# Editing a minibinder against the CARD of NLRC4

The target is the caspase recruitment domain (CARD) from isoform 4 of mammalian NLR family CARD domain-containing protein 4, or NLRC4, an inflammasome protein.

Target sequence: MNFIKDNSRALIQRMGMTVIKQITDDLFVWNVLNREEVNIICCEKVEQDAARGIIHMILKKGSESCNLFLKSLKEWNYPLFQDLNGQSLLTA

Starting minibinder, 91 residues: SMEEYMRRFFREVIRLSRDLRRIKRELRRSGDPEVTSTVRFMGMTYTLTEEKVDVARRVVARRVEKYRRQGYLTEREARELLRRLERVARA

Co-folded model of the target and the binder:
Amino acid sequence: MNFIKDNSRALIQRMGMTVIKQITDDLFVWNVLNREEVNIICCEKVEQDAARGIIHMILKKGSESCNLFLKSLKEWNYPLFQDLNGQSLLTA
Amino acid sequence: SMEEYMRRFFREVIRLSRDLRRIKRELRRSGDPEVTSTVRFMGMTYTLTEEKVDVARRVVARRVEKYRRQGYLTEREARELLRRLERVARA
């Protein structure tokens, strides 16, 4: 949960639309997102709006949902996760 | 090892393709869009409605393409797995 809160701006700017859609599918299959939420994300034309939407949804859903988001992020954009996680380790 | 992981992945996709086709037919036969069935894949359990069967197919197909691009699957192997996964879409 804190990782996503601390890096939300970077995630919104850097995830990319392809990765967002891949993560959305994972979260749908894992029952984190319902059909309405998936439709909201998938209808966004601007990738930053889609990313903002998914980030805000998972933060409201609690730590288990955030952990599943991170699992999916590691699968589809491990370099981004690694970069942001390395920054956190250096500042801690 | 990566060799052992990729052998497992290949087997698991073949099994998943068969399982998804079977449960898609079962879920359609039920006529209730909220009925679920389960499949296992690479150590995880997926609880799927009929709608989610195609999403699960898509998720795995994307991973097959990723491994092909990374060189962990040959073009022939990737084509075989993708062909099997496409049969799920037609079921």
């Amino acid at each position: 949960m804190n990782f996503i809160k601390d890096n939300s701006r970077a995630l919104i700017q850097r995830m990319g639309m392809t990765v967002i859609k891949q993560i959305t599918d994972d979260l749908f299959v894992w029952n984190v997102l319902n059909r309405e939420e998936v439709n909201i994300i998938c209808c966004e034309k601007v990738e930053q709006d889609a990313a903002r939407g998914i980030i805000h949804m998972i933060l409201k859903k609690g730590s288990e949902s955030c952990n599943l988001f991170l699992k999916s992020l590691k699968e589809w954009n491990y370099p981004l996760f690694q970069d942001l996680n390395g920054q956190s380790l250096l500042t801690a | 090892s990566m060799e052992e992981y990729m052998r497992r992945f290949f087997r698991e996709v073949i099994r998943l393709s068969r399982d998804l086709r079977r449960i898609k037919r079962e879920l359609r036969r039920s006529g209730d869009p909220e009925v679920t069935s389960t499949v296992r894949f690479m150590g995880m359990t997926y609880t799927l409605t009929e709608e989610k069967v195609d999403v699960a197919r898509r998720v795995v197909a994307r991973r097959v393409e990723k491994y092909r691009r990374q060189g962990y699957l040959t073009e022939r192997e990737a084509r075989e797995l993708l062909r099997r996964l496409e049969r799920v879409a037609r079921a």

The site is mostly helical. It includes the target's nonpolar F28, V29, W30 and W76, acidic D25 and E75, basic R35 and K71, and polar Q22, plus N31 in a loop. The binder meets it with its second strand and second helix. All structures here are computer models, and all outcomes are predicted from them rather than measured.

Design 1. Y46H and E51L go in together. On the binder's strand, Y46 packs against the target's V29 and W30, while E51, on the second helix, touches F28 and forms a salt bridge with R35. In the prediction, the pair hurts binding. The variant has no reliable pose from which to read contacts. A smaller, more polar ring may cover V29 and W30 poorly, and leucine cannot pair with R35, but the effects cannot be separated here.

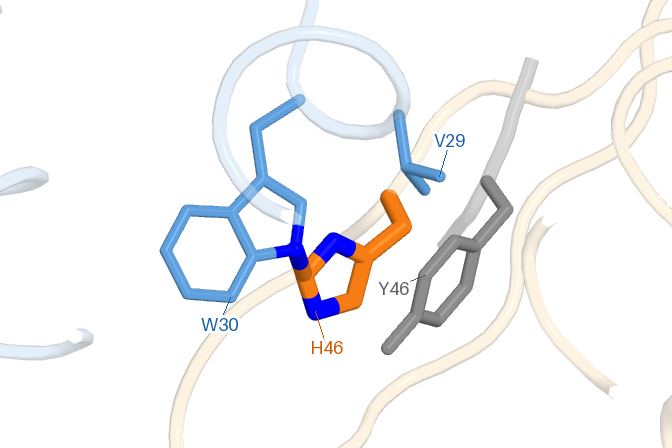
Y46H beside the target's V29 and W30, with the old side chain gray, the new one orange and target residues blue. In every panel, a dashed line is a polar contact in that particular model; some don't hold up in repeat predictions, and the text doesn't count them.

Design 2. The edits are K52Y and R62H, both on the second helix. The binder's K52 lies against the target's F28 and hydrogen bonds to its backbone and to N31; R62 pairs with D25. Together, the edits seem to diminish predicted affinity. The model finds no convincing placement. Both swap a long, flexible cation for a ring, and either could disturb the polar contacts.

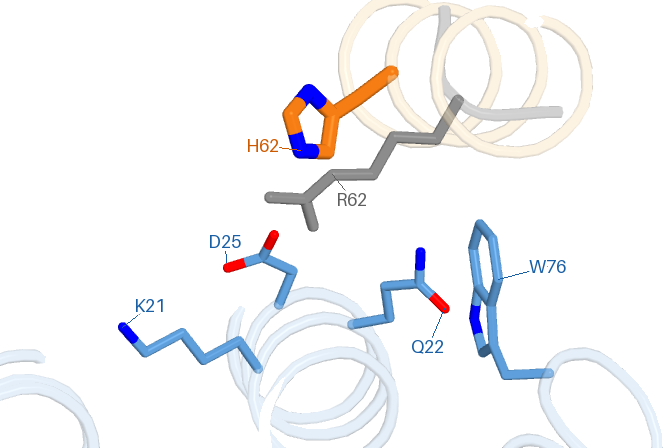
R62H with the target's K21, Q22, D25 and W76.

Design 3. K52Q comes with K66R. The binder's K52 holds the target's F28 and N31, while K66 binds E75 through both charge and backbone and rests on W76. Should these edits be made, recognition of the target is predicted to deteriorate. Again the pose is uncertain. Glutamine can still donate hydrogen bonds and arginine keeps the charge, so the cause is not obvious.

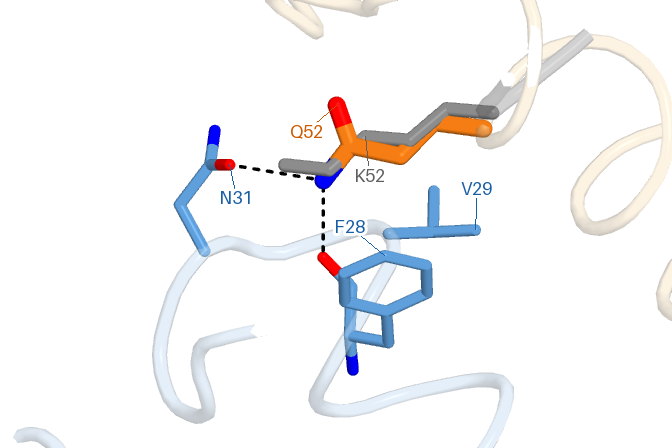
K52Q with the target's F28, V29 and N31.

Design 4. R58K changes a second-helix arginine that forms a salt bridge with the target's D25. The modelled complex binds about as tightly as the running best, which is still the starting design. The lysine only grazes D25, so this bridge appears dispensable, perhaps because the binder's R62 also pairs with that aspartate. R58 stays.

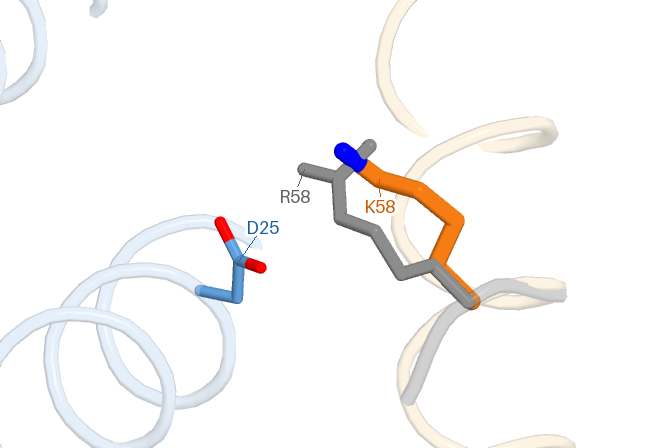
R58K next to the target's D25.

Design 5. R63K makes the same swap farther along the helix, where the binder's R63 pairs with the target's E75 and packs against W76. This edit is expected to strengthen the complex. Lysine keeps both interactions, and the neighbouring R62 now reaches W76 too. The slimmer tip may let the helix settle better against the tryptophan. R63K enters the running best.

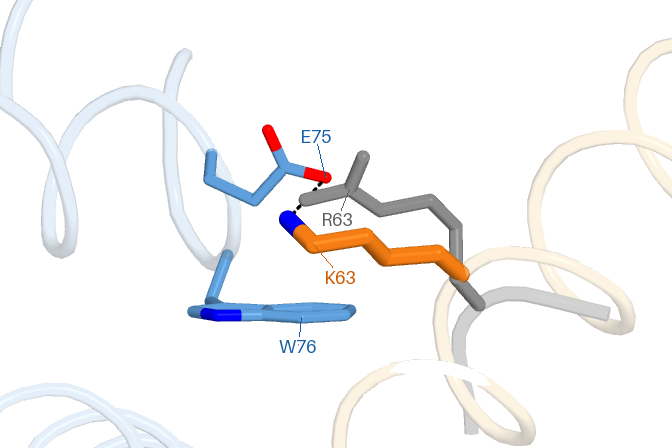
R63K with the target's E75 and W76.

Design 6. V59I is paired with R62E. The binder's V59 rests against the target's D25, and R62 bridges to D25 while touching Q22 and W76. Given these edits, predicted binding rises sharply. I59 keeps D25 and extends to V29; E62 gives up the salt bridge, hydrogen bonds to Q22 and stays on W76. Better nonpolar packing is a plausible reason, although the new hydrogen bond could contribute. Both edits are carried forward.

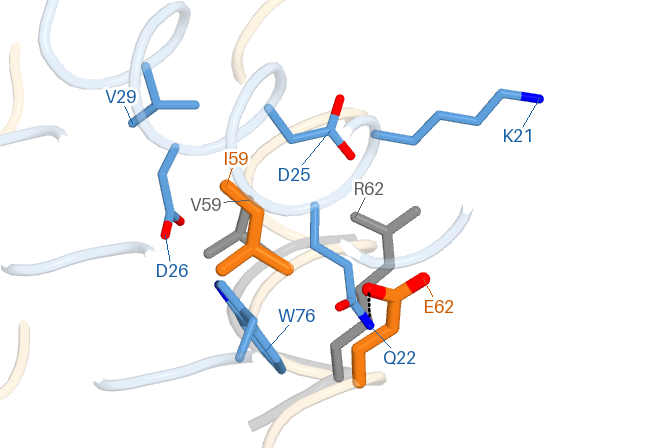
R62E and V59I with the target's K21, Q22, D25, D26, V29 and W76.

Design 7. K52Q returns, this time with Y67R. The binder's K52 still contacts the target's F28 and N31, whereas Y67 hardly reaches E75. Evaluated computationally, the pair helps binding. Q52 preserves the lysine's contacts, R67 forms a salt bridge with E75, and the backbone of the binder's T47 gains a hydrogen bond to N31. The added charge pair is a likely contributor, though neither edit is isolated. Glutamine evidently can fit at 52, which casts some suspicion on K66R in design 3. Both new edits are kept.

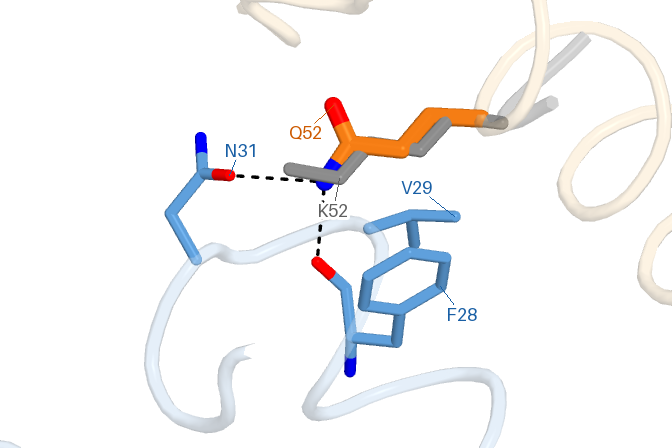
K52Q beside the target's F28, V29 and N31.

Design 8. A56L enlarges a second-helix alanine that makes only glancing contact with the target's V29. The edit seems to enhance affinity in the model. Leucine packs against V29, joining the binder's Y46, V55 and I59 around it. It probably fills space that alanine leaves open, burying more nonpolar surface. A56L joins the running best.

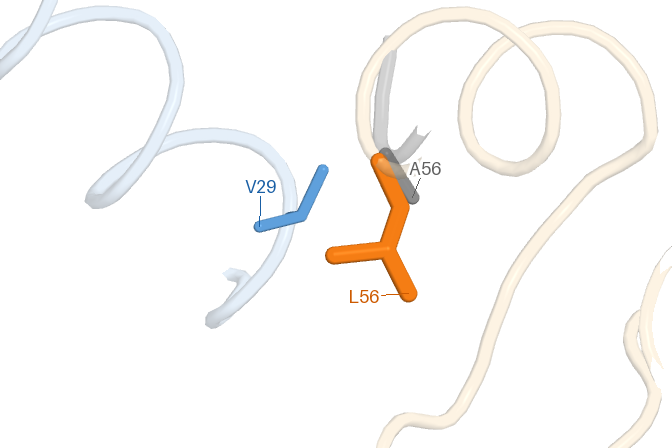
A56L next to the target's V29.

Design 9. The edits are V55K and R67N. The binder's V55 sits among the target's D25, F28 and V29, and R67 pairs with E75. With both made, recognition is predicted to deteriorate severely. No dependable pose emerges. Lysine puts a long, charged chain into what looks like a snug, largely nonpolar spot, and asparagine removes a charge partner for E75. Either or both could be responsible.

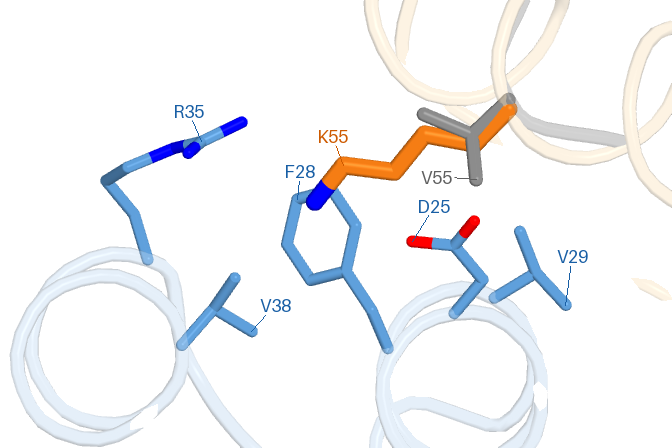
V55K, laid onto the earlier design's pose, with the target's D25, F28, V29, R35 and V38.

Design 10. R67N now accompanies E62Y. In the running best, the binder's E62 rests on the target's W76 and R67 bridges to E75. The variant is computed to bind less tightly than the running best. Y62 touches Q22 as well as W76, but N67 holds no lasting contact. The binder also loses a hydrogen bond from Y46 to W30 and the packing of L56 on V29. The missing salt bridge or a shift caused by the bulky ring could explain it. The milder loss suggests that V55K accounts for much of design 9's fall.

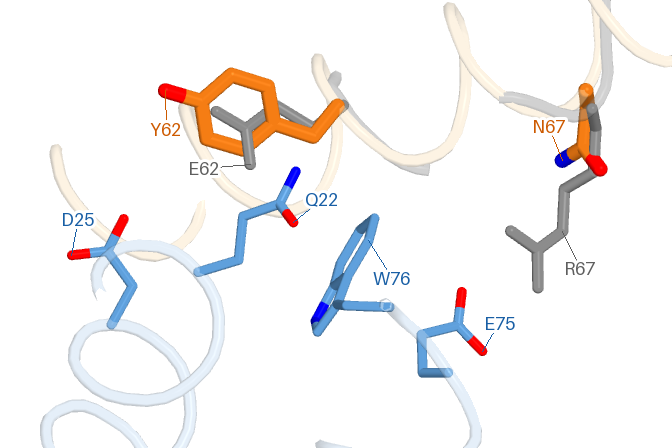
E62Y and R67N with the target's Q22, D25, E75 and W76.

Design 11. E51L is tried alone, replacing the glutamate that touches the target's F28 and pairs with R35. It is expected to leave the complex essentially unchanged. Leucine keeps the F28 contact without the salt bridge, so the bridge may be worth little, or nonpolar packing may offset it. This points toward Y46H as the problem in design 1, although the binder has changed since then. E51 stays.

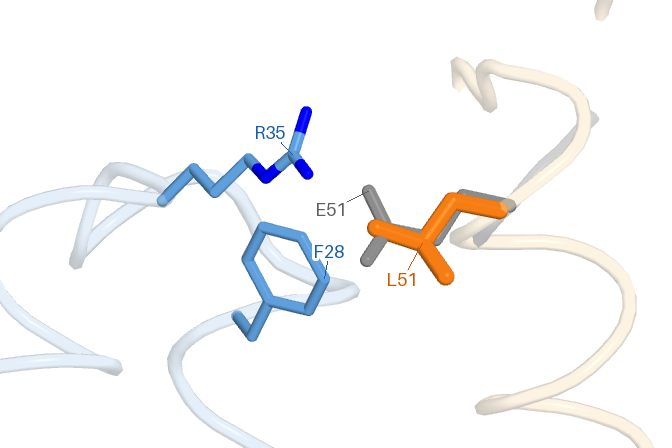
E51L with the target's F28 and R35.

Design 12. L56M goes in with K66F. The binder's L56 packs against the target's V29, while K66 forms a salt bridge with E75 and hydrogen bonds to its backbone. Given this pair, predicted binding drops. M56 still covers V29, and the binder's L48 now touches it too, but F66 scarcely meets E75. Phenylalanine can supply neither of lysine's polar interactions, making K66F the likelier cause, though it is not tested alone.

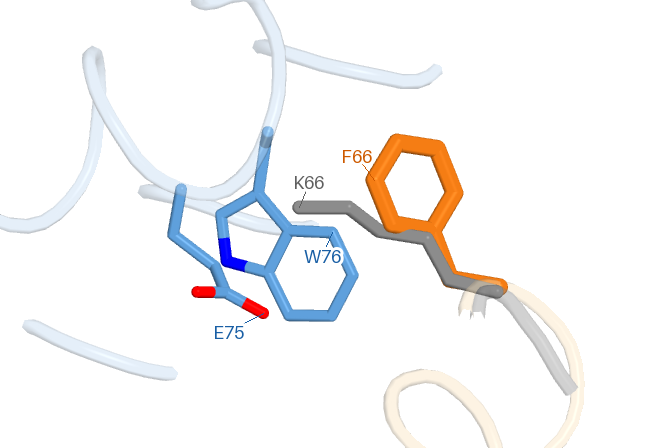
K66F with the target's E75 and W76.

Design 13. K63L replaces the lysine that pairs with the target's E75 and lies against W76. Evaluated in the model, it hurts binding badly. Leucine touches both residues but makes no salt bridge. Farther away, the binder's M44 loses the target's K71, and L56 loses V29. Packing alone seems insufficient at 63, and the charge may help position the whole interface.

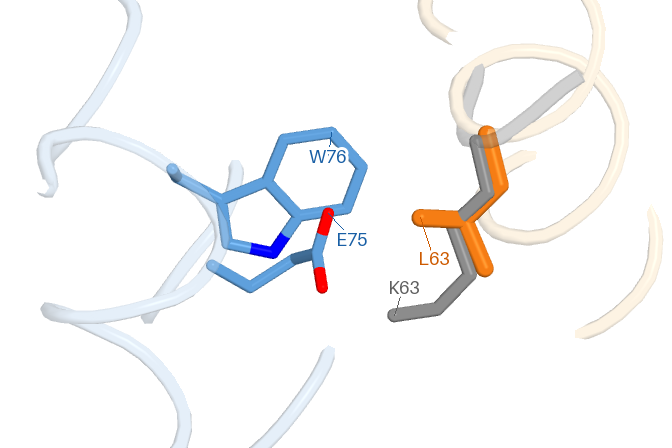
K63L with the target's E75 and W76.

Design 14. K63I puts isoleucine in place of the same lysine, beside the target's E75 and W76. The edit seems to diminish predicted affinity greatly. This time the model cannot place the binder with confidence. Like leucine, isoleucine is branched and uncharged. Since arginine and lysine both bridge to E75 from here, the position appears to need a long, positive side chain.

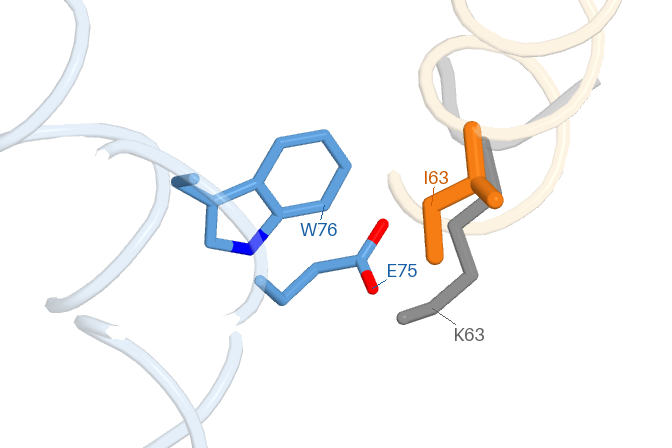
K63I, laid onto the earlier design's pose, with the target's E75 and W76.

Design 15. E62A trims the binder's glutamate that rests on the target's W76. Should this edit be made, recognition is predicted to continue much as before. Alanine still touches W76, suggesting that the contact needs only the base of the side chain and that the acid group adds little. The running best keeps E62.

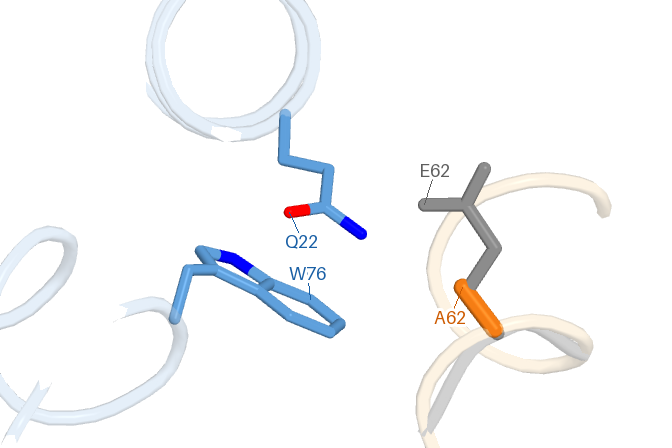
E62A with the target's Q22 and W76.

Design 16. E62R restores the starting arginine in place of that glutamate on the target's W76. The complex is computed to bind about as tightly as the running best. R62 packs against Q22 and W76, without its earlier bridge to D25. Charge seems to matter little here, which makes V59I the more likely source of the gain in design 6, though the surrounding sequence now differs. The edit is not kept.

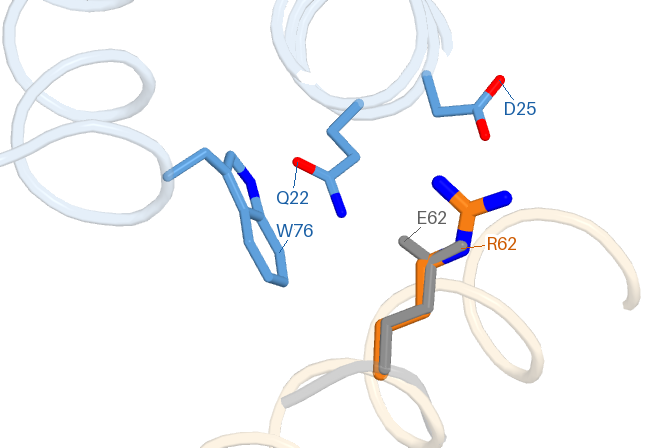
E62R with the target's Q22, D25 and W76.

Design 17. E62R is combined with F10I. The binder's F10 lies in the first helix and has no persistent target contact, while E62 touches the target's W76. The pair is expected to leave the complex about as strong as it is. I10 also stays off the interface. R62 packs against Q22 and W76 and this time bridges to D25, apparently to no advantage. Neither edit is carried forward.

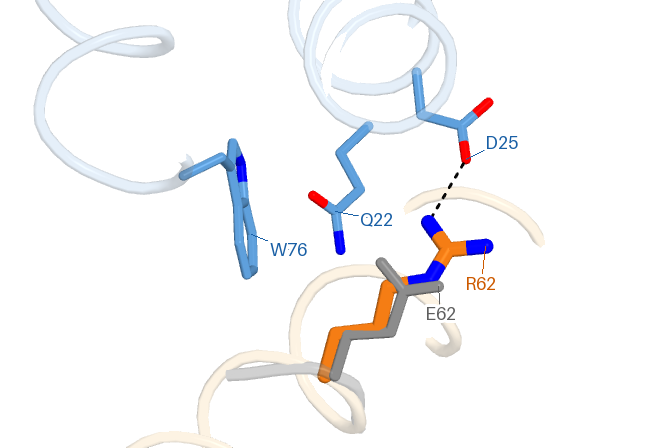
E62R beside the target's Q22, D25 and W76.

The best overall is design 8, carrying K52Q, A56L, V59I, R62E, R63K and Y67R. It has a confidently modelled interface and is predicted to bind far better than the start.

Final sequence: SMEEYMRRFFREVIRLSRDLRRIKRELRRSGDPEVTSTVRFMGMTYTLTEEQVDVLRRIVAEKVEKRRRQGYLTEREARELLRRLERVARA

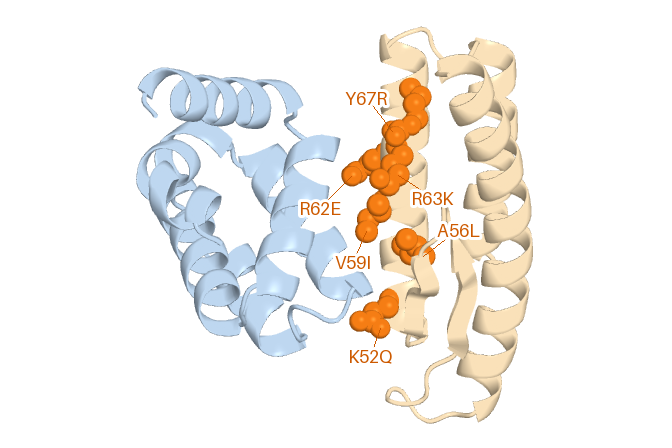
The whole final complex, with the target pale blue, the binder pale orange and side chains that differ from the start as orange spheres.

So what does this target want? The predictions favor close nonpolar packing around its F28, V29 and W30. The binder supplies V55, L56 and I59 from the helix and M44 and Y46 from the strand, with leucine clearly preferred over alanine at 56. Alongside, the binder's Q52 hydrogen bonds to the target's F28 backbone and N31; lysine at 52 makes the same contacts.

They also favor positive charge around the target's E75. The firmest case is binder position 63, where lysine beats arginine and also packs against W76. K66 and R67 complete the cluster, although their support comes only from paired edits. Other charges appear optional: the salt bridges from 51 and 58 can each go at little predicted cost, and 62 accepts glutamate, alanine or arginine.

Above all, the predictions argue against branched nonpolar residues at 63 and, less directly, lysine at 55. Histidine at 46, tyrosine at 52, histidine or tyrosine at 62, arginine or phenylalanine at 66, methionine at 56 and asparagine at 67 appear only in losing pairs, so they call for caution without being individually ruled out.